# Side-chain substitutions in a nanobody against FliW

The target is the flagellar assembly factor FliW from Clostridium.

Target sequence: MKVTFKKGLPGLDEYKDYEIQEIEGGEEFKLLQCNEKKELGLVIISPFQVEKEYEIKITDEIIKNLSITSPEDVLVYSTVTLNSDPKKITANLRAPILINVHTGLAEQLITENEKYKIKHPIFKG

Starting nanobody, numbered sequentially along the chain: ELQLVESGGGLVQAGGSLTVSCAASGFIHDINAMGWSRQAPGKERELVAAIVSLGLKTYADTVKGRFTISRDNAKNTLYLQMNSLKPEDTAMYYCAATKQPISIILTGLFDYWGQGTQVTVSG

A model of the two together, with the target as the first chain:
Amino acid sequence: MKVTFKKGLPGLDEYKDYEIQEIEGGEEFKLLQCNEKKELGLVIISPFQVEKEYEIKITDEIIKNLSITSPEDVLVYSTVTLNSDPKKITANLRAPILINVHTGLAEQLITENEKYKIKHPIFKG
Amino acid sequence: ELQLVESGGGLVQAGGSLTVSCAASGFIHDINAMGWSRQAPGKERELVAAIVSLGLKTYADTVKGRFTISRDNAKNTLYLQMNSLKPEDTAMYYCAATKQPISIILTGLFDYWGQGTQVTVSG
């Protein structure tokens, strides 16, 4: 699935065009592959796979920026930080990526909900 | 210190197969990712394939379906099986590793590099 970050990702502002790809060996994980730099990819997971009660407040600004017309239009991903110890593998639940599946427009936002952490463990220890 | 030594490069005809290997030695603990990058004459280095702590594997689009990355933890050896080779696969192939947590898969993320092994595909 092709995705476009008009503002880029924070810290990677110059790269806007990505593709979501399957990863061999882990069906819940995806690769957010940069089309402009083939070495750049981020591992992503649905935050709802990590925290079933995960909540996102979508502002009017985000609805406008992503051309959202219905809740069903929105995919949500969190970036993953990998580690050789599975108990140290984390998802960034504080800064979800929102994608409109019909337009391919995407944006990473910072949630105001303080209960969500940047380093949320994926595998319970 | 962690040391990486590649082997198995050589000359092969288009359509052929070749396996390159990378032996890891020294301080081999806490390796979070290993991978293969390649650099052809006059081109930038590109990531070919990577394997990370969960056994997750990623491939460049240009090699997907033809190349297979694998790791033998008992031997501390990383492999790249290359099938259906094309003249465009001609490059110096570098083994790489990092002990840093991985949030972005980039060639610049790797801290440790081998000296490379040459793969030449004749048409």

All structures and binding effects here are computed, and confirming them would take experiments.

## p.Asn32Trp and p.Lys57Arg

In the binder's CDR1, Asn32 rests against FliW's Asn83 and hydrogen-bonds to its Ser84. In CDR2, Lys57 makes a salt bridge and a backbone hydrogen bond with FliW's Glu24. Will p.Asn32Trp with p.Lys57Arg let the binder engage more strongly?

No, less strongly, the prediction says. No reliable bound structure emerges. Arginine keeps the charge, so bulky tryptophan is the likelier culprit, though the two effects cannot be separated.

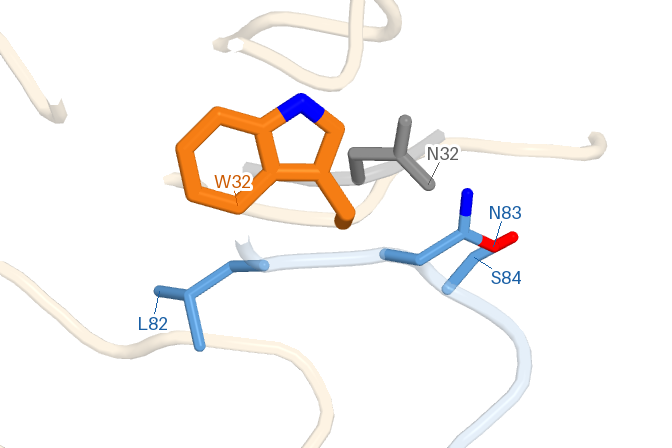
The p.Asn32Trp site, with the old side chain gray, the new one orange, and FliW's Leu82, Asn83 and Ser84 blue. Each close-up shows one of several predicted models, with close polar atoms joined by dashes; the text follows the consensus of the predictions, so the two can differ.

## p.Ile104Trp and p.Ile105Lys

In CDR3, Ile104 nestles against FliW's Leu12 and Leu42, while Ile105 pairs backbones with its Gly41. Does p.Ile104Trp with p.Ile105Lys compromise recognition?

Yes, predicted recognition suffers, and the binder's placement becomes uncertain. Tryptophan may crowd the leucines, or lysine may bring charge too near a greasy surface.

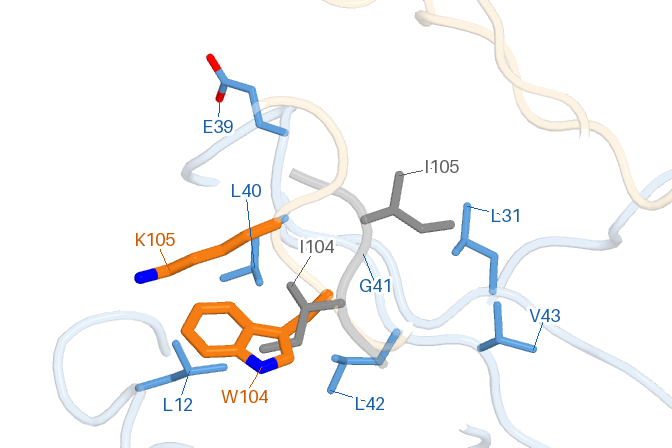
The p.Ile104Trp and p.Ile105Lys sites, with FliW's Leu12, Gly41 and Leu42.

## p.Thr107His

Thr107 in CDR3 only grazes FliW's Glu39. Does p.Thr107His strengthen binding?

No, computed binding stays about the same, and the starting sequence remains the working design. Histidine lies against Glu39 and the binder's Ile104 reaches FliW's Leu40, but extra contact evidently need not bring a benefit.

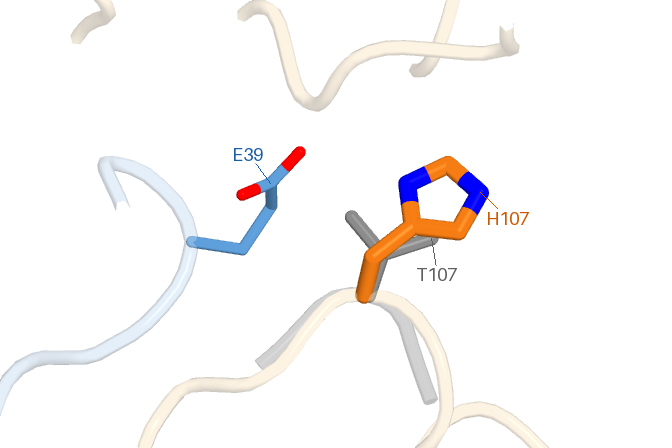
The p.Thr107His site beside FliW's Glu39.

## p.Thr107Leu and p.Gly108Glu

Next to the binder's Thr107, with its light touch on FliW's Glu39, Gly108 makes no lasting contact. How would p.Thr107Leu with p.Gly108Glu change the interaction?

It is predicted to strengthen it, and both substitutions enter the working design. Leu107 only brushes Glu39, and Glu108 puts a like charge near it. The binder's Ile104 gains FliW's Leu40, but that also happens in the previous trial, so the contacts leave the improvement unexplained.

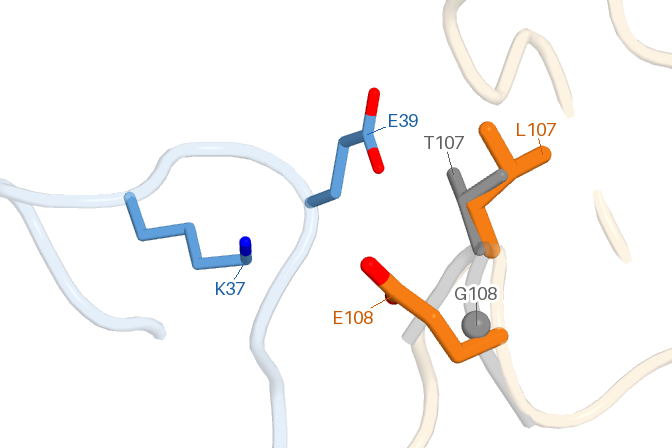
The p.Thr107Leu and p.Gly108Glu sites, with FliW's Lys37 and Glu39.

## p.Leu56Ile and p.Ile105Tyr

Leu56 in CDR2 sits among FliW's Ile23, Gly25, Phe29 and Leu82, and the binder's Ile105 bonds to the target backbone at Gly41. Is the variant with p.Leu56Ile and p.Ile105Tyr a stronger or weaker binder than the working design?

Weaker, by prediction, with no dependable binding geometry. Isoleucine branches nearer the backbone than leucine and may fit this patch poorly, or the tyrosine ring may disturb CDR3.

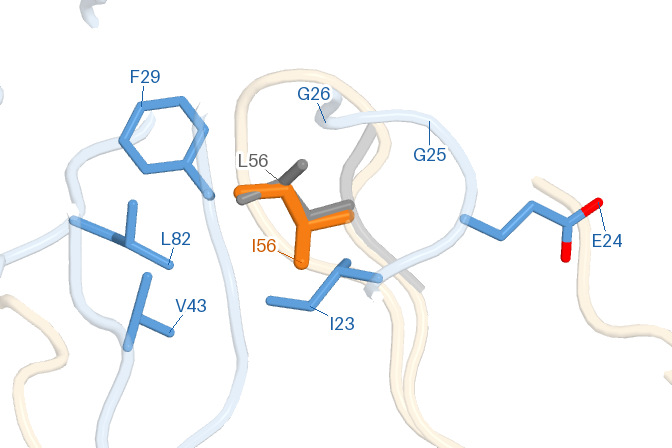
The p.Leu56Ile site among FliW's Ile23, Gly25, Phe29 and Leu82.

## p.Ser103Gly and p.Asp111Ala

In CDR3, Ser103 hydrogen-bonds to FliW's Thr81, while Asp111 has no regular partner on the target. Good or bad for binding: p.Ser103Gly with p.Asp111Ala?

Bad, as modelled. Glycine loses the hydrogen bond and merely skims the surface, and the binder's Thr58 loses contact with FliW's Ile23. The missing hydroxyl and a floppier loop are plausible causes, although Ala111, still off the interface, could matter indirectly.

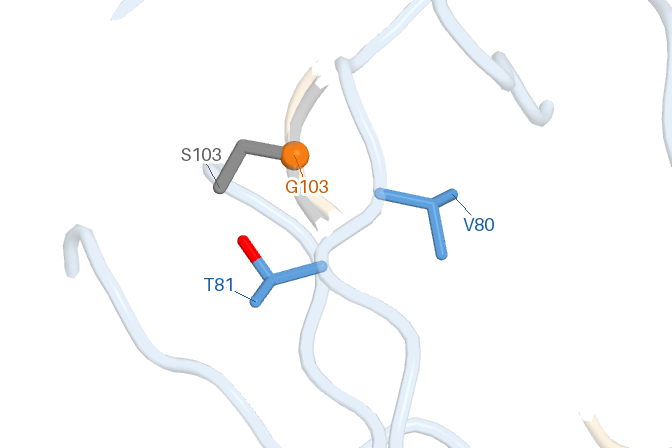
The p.Ser103Gly site beside FliW's Val80 and Thr81.

## p.Lys57Asn and p.Leu106Tyr

The binder's Lys57 pairs with FliW's Glu24, and Leu106 in CDR3 lightly touches the target's Lys37, Glu39 and Leu40. Will p.Lys57Asn with p.Leu106Tyr let the binder engage more strongly?

No, it is expected to engage far less strongly. The complex cannot be modelled with confidence. Asparagine cannot form the salt bridge, a likely cost, and tyrosine may be too large for its site.

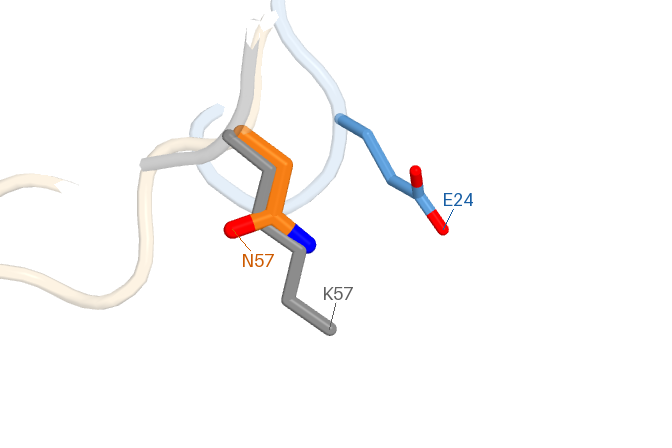
The p.Lys57Asn site beside FliW's Glu24.

## p.Ile102Val and p.Leu106Thr

Ile102 in CDR3 shares a backbone hydrogen bond with FliW's Leu82, while the binder's Leu106 sits loosely by the target loop containing Leu40. Does p.Ile102Val with p.Leu106Thr compromise recognition?

No, predicted recognition improves, and both are carried forward. Val102 keeps the backbone bond, and Thr106 settles against Leu40. Smaller side chains may let CDR3 seat more closely, though neither can take the credit alone.

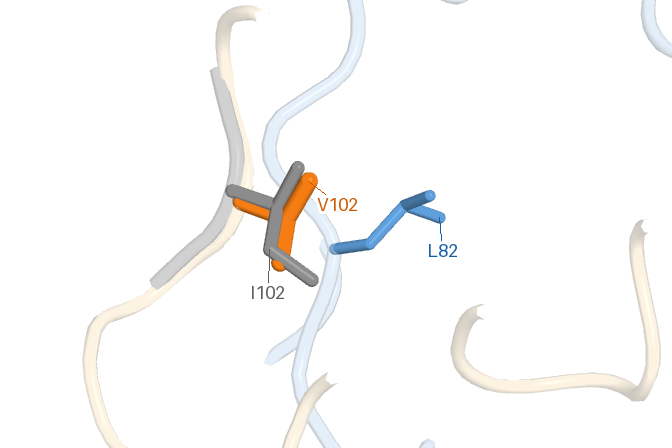
The p.Ile102Val site beside FliW's Leu82.

## p.Lys57Tyr and p.Ile104Asn

The binder's Lys57 holds FliW's Glu24, and its Ile104 now touches the target's Leu12, Leu40 and Leu42. Does p.Lys57Tyr with p.Ile104Asn strengthen binding?

No, computed binding gets much weaker, leaving no trustworthy structure. The pair removes a positive charge and offers a polar amide to a leucine cluster, probably undermining two anchors at once.

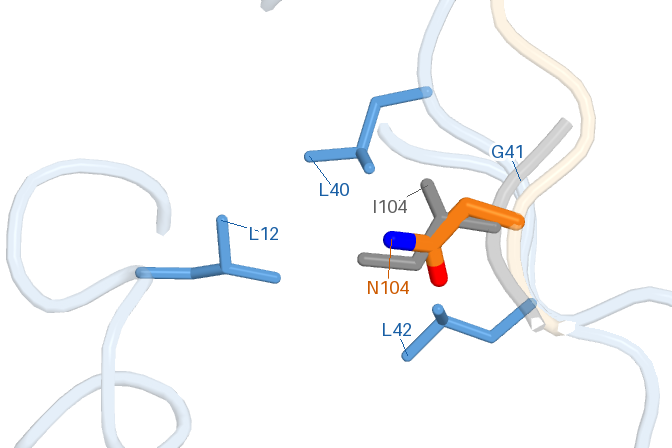
The p.Ile104Asn site among FliW's Leu12, Leu40 and Leu42.

## p.Ser53Tyr

Ser53 in CDR2 touches FliW's Asn83 and hydrogen-bonds to its backbone. How would p.Ser53Tyr change the interaction?

It would weaken it, according to the prediction. Tyrosine spreads over FliW's Asn83, Ser84 and Pro86 but loses the hydrogen bond. The binder's Leu54 also parts from the target's Phe29 and Ile89, suggesting that the ring displaces a well-seated neighbour.

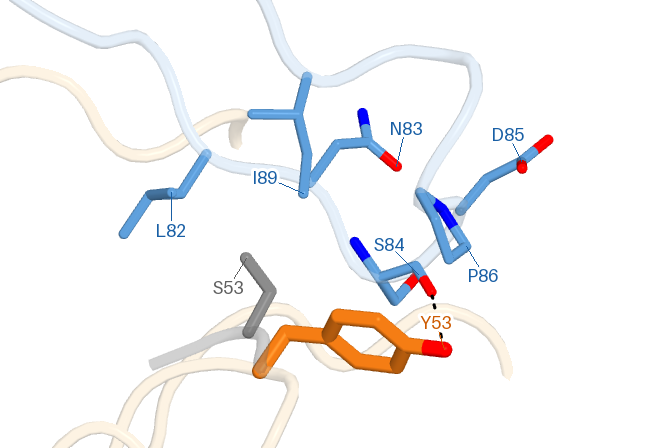
The p.Ser53Tyr site, with FliW's Asn83, Ser84, Pro86 and Ile89.

## p.Lys99Gln

Lys99 in CDR3 makes no persistent contact with FliW. Is the p.Lys99Gln variant a stronger or weaker binder than the working design?

Stronger in the prediction, so the substitution stays. Glutamine also stays off the target, but the binder's Val102 now leans on FliW's Leu82, and its Glu108 forms a salt bridge with the target's Lys37. Removing the charge may let the loop adopt a more suitable shape.

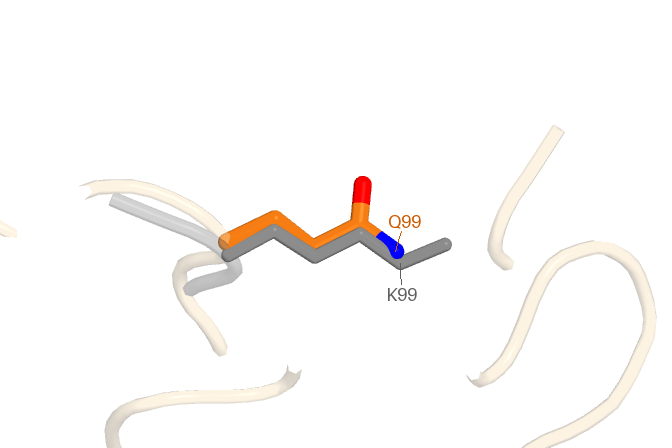
The p.Lys99Gln site, with no FliW residue near enough to show.

## p.Asn32Tyr

The binder's Asn32 lies against FliW's Asn83 and hydrogen-bonds to both the backbone and side chain of its Ser84. Good or bad for binding: p.Asn32Tyr?

Very bad, as computed, and no clear bound arrangement emerges. Together with the earlier tryptophan, this suggests that the target loop needs a compact polar partner and accommodates aromatic rings poorly.

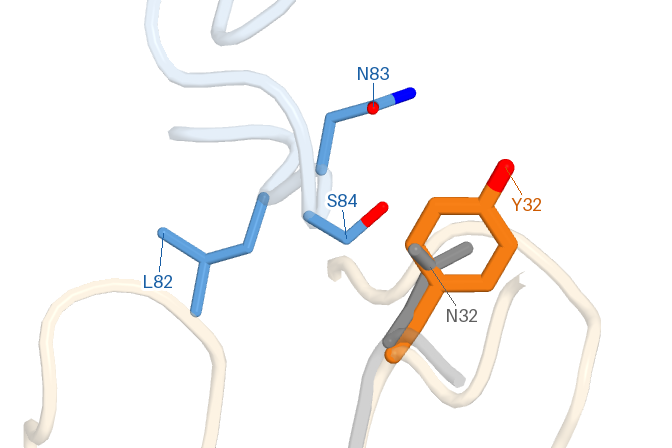
The p.Asn32Tyr site, with FliW's Leu82, Asn83 and Ser84.

## p.Val52Leu

Val52 in CDR2 makes a hydrophobic contact with FliW's Leu82. Will p.Val52Leu let the binder engage more strongly?

Yes, much more strongly by prediction, and leucine joins the working design. It touches the same Leu82, perhaps filling the space better with its extra carbon. The binder's Ile105 gains packing against FliW's Gly41, while Ser53 and Val102 lose some of theirs, so contacts alone do not explain the size of the gain.

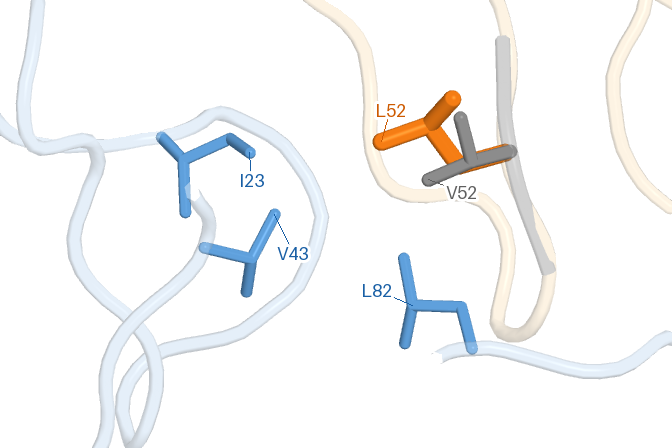
The p.Val52Leu site, with FliW's Ile23, Val43 and Leu82.

## p.Lys57His and p.Val102Asn

The binder's Lys57 and Val102 make backbone hydrogen bonds to FliW's Glu24 and Leu82, respectively, and the lysine adds its salt bridge. Does p.Lys57His with p.Val102Asn compromise recognition?

Yes, modelled recognition is badly compromised. Both backbone bonds survive, but histidine replaces the salt bridge with a hydrogen bond. In CDR3, Ser103 loses its hydrogen bond to FliW's Thr81, and Ile104 leaves the target's Leu12. Either substitution could be responsible.

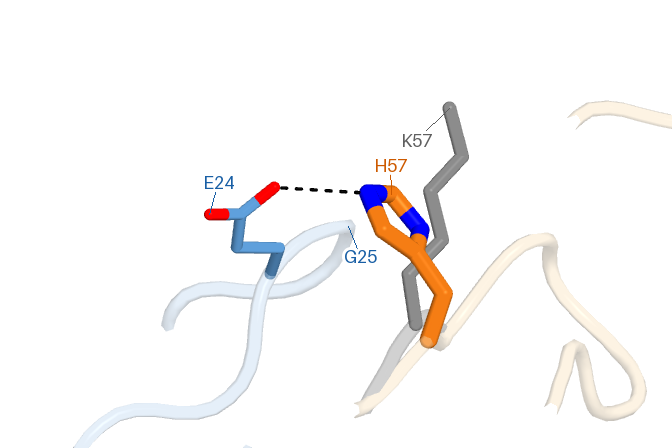
The p.Lys57His site beside FliW's Glu24 and Gly25.

## p.Val102Ala

The binder's Val102 holds FliW's Leu82 through the backbone. Does p.Val102Ala strengthen binding?

No, predicted binding gets far weaker. The backbone bond persists, but neighbouring Ser103 again loses its hydrogen bond to FliW's Thr81. A branched hydrophobic side chain such as valine or isoleucine may brace CDR3 in a way that alanine and asparagine cannot.

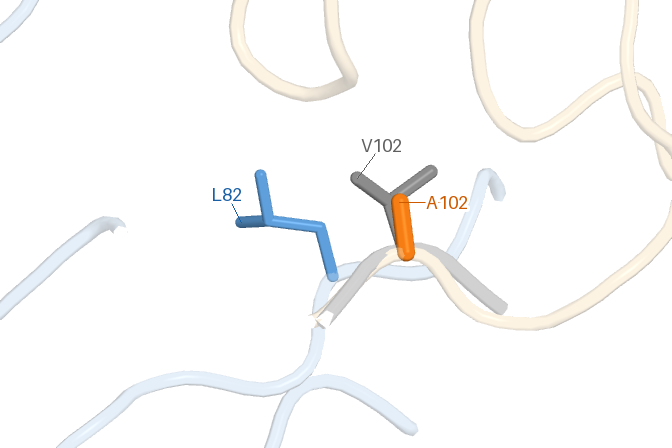
The p.Val102Ala site beside FliW's Leu82.

## p.Leu56Asp and p.Leu107Ile

The binder's Leu56 occupies the patch around FliW's Ile23, Phe29 and Leu82, while its Leu107 now rests on the target's Glu39. How would p.Leu56Asp with p.Leu107Ile change the interaction?

It is expected to weaken it greatly, and the binder has no well-defined position. Burying a charged aspartate among hydrophobic residues probably costs more than the conservative swap at 107.

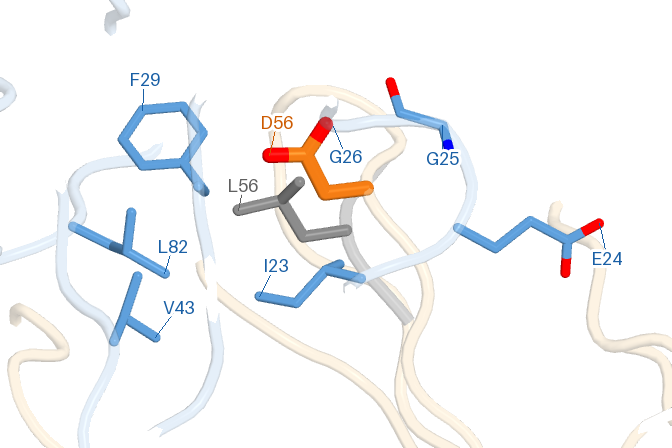
The p.Leu56Asp site among FliW's Ile23, Gly25, Phe29 and Leu82.

## What FliW wants from a binder

The best design combines p.Val52Leu, p.Lys99Gln, p.Ile102Val, p.Leu106Thr, p.Thr107Leu and p.Gly108Glu, and is predicted to bind far better than the starting nanobody.

Final sequence: ELQLVESGGGLVQAGGSLTVSCAASGFIHDINAMGWSRQAPGKERELVAAILSLGLKTYADTVKGRFTISRDNAKNTLYLQMNSLKPEDTAMYYCAATQQPVSIITLELFDYWGQGTQVTVSG

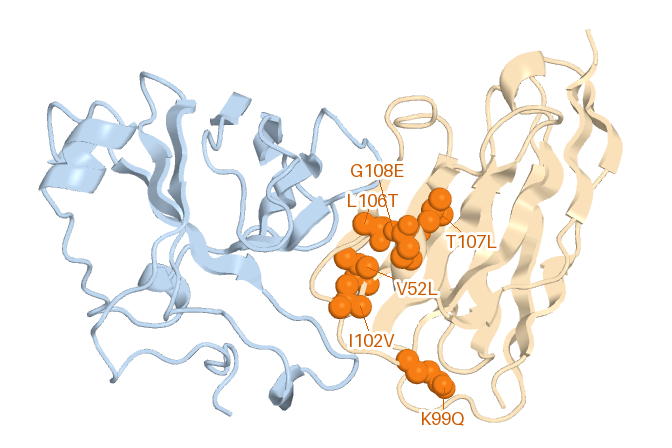
The final complex, with FliW pale blue, the binder pale orange, and side chains that differ from the start as orange spheres.

The predictions favor two hydrophobic anchors. Binder leucines at 52, 54 and 56 cover the surface around FliW's Phe29 and Leu82, while the binder's Ile104 meets the target's Leu12, Leu40 and Leu42. Backbone hydrogen bonds from binder positions 57, 102 and 105 flank these anchors.

They also favor compact hydrogen-bonding side chains at binder positions 32, 53 and 103, a branched hydrophobic residue at 102, and glutamine over lysine at 99. Lysine at 57 and glutamate at 108 complement FliW's Glu24 and Lys37, although the evidence for both, as for the binder's Thr106 and Leu107, comes from paired substitutions.

The changes to avoid, by these predictions, are aromatic rings at 32 or 53, trimming 102 to alanine and, less certainly, removing the charge at 57 or putting polar side chains at 56 or 104.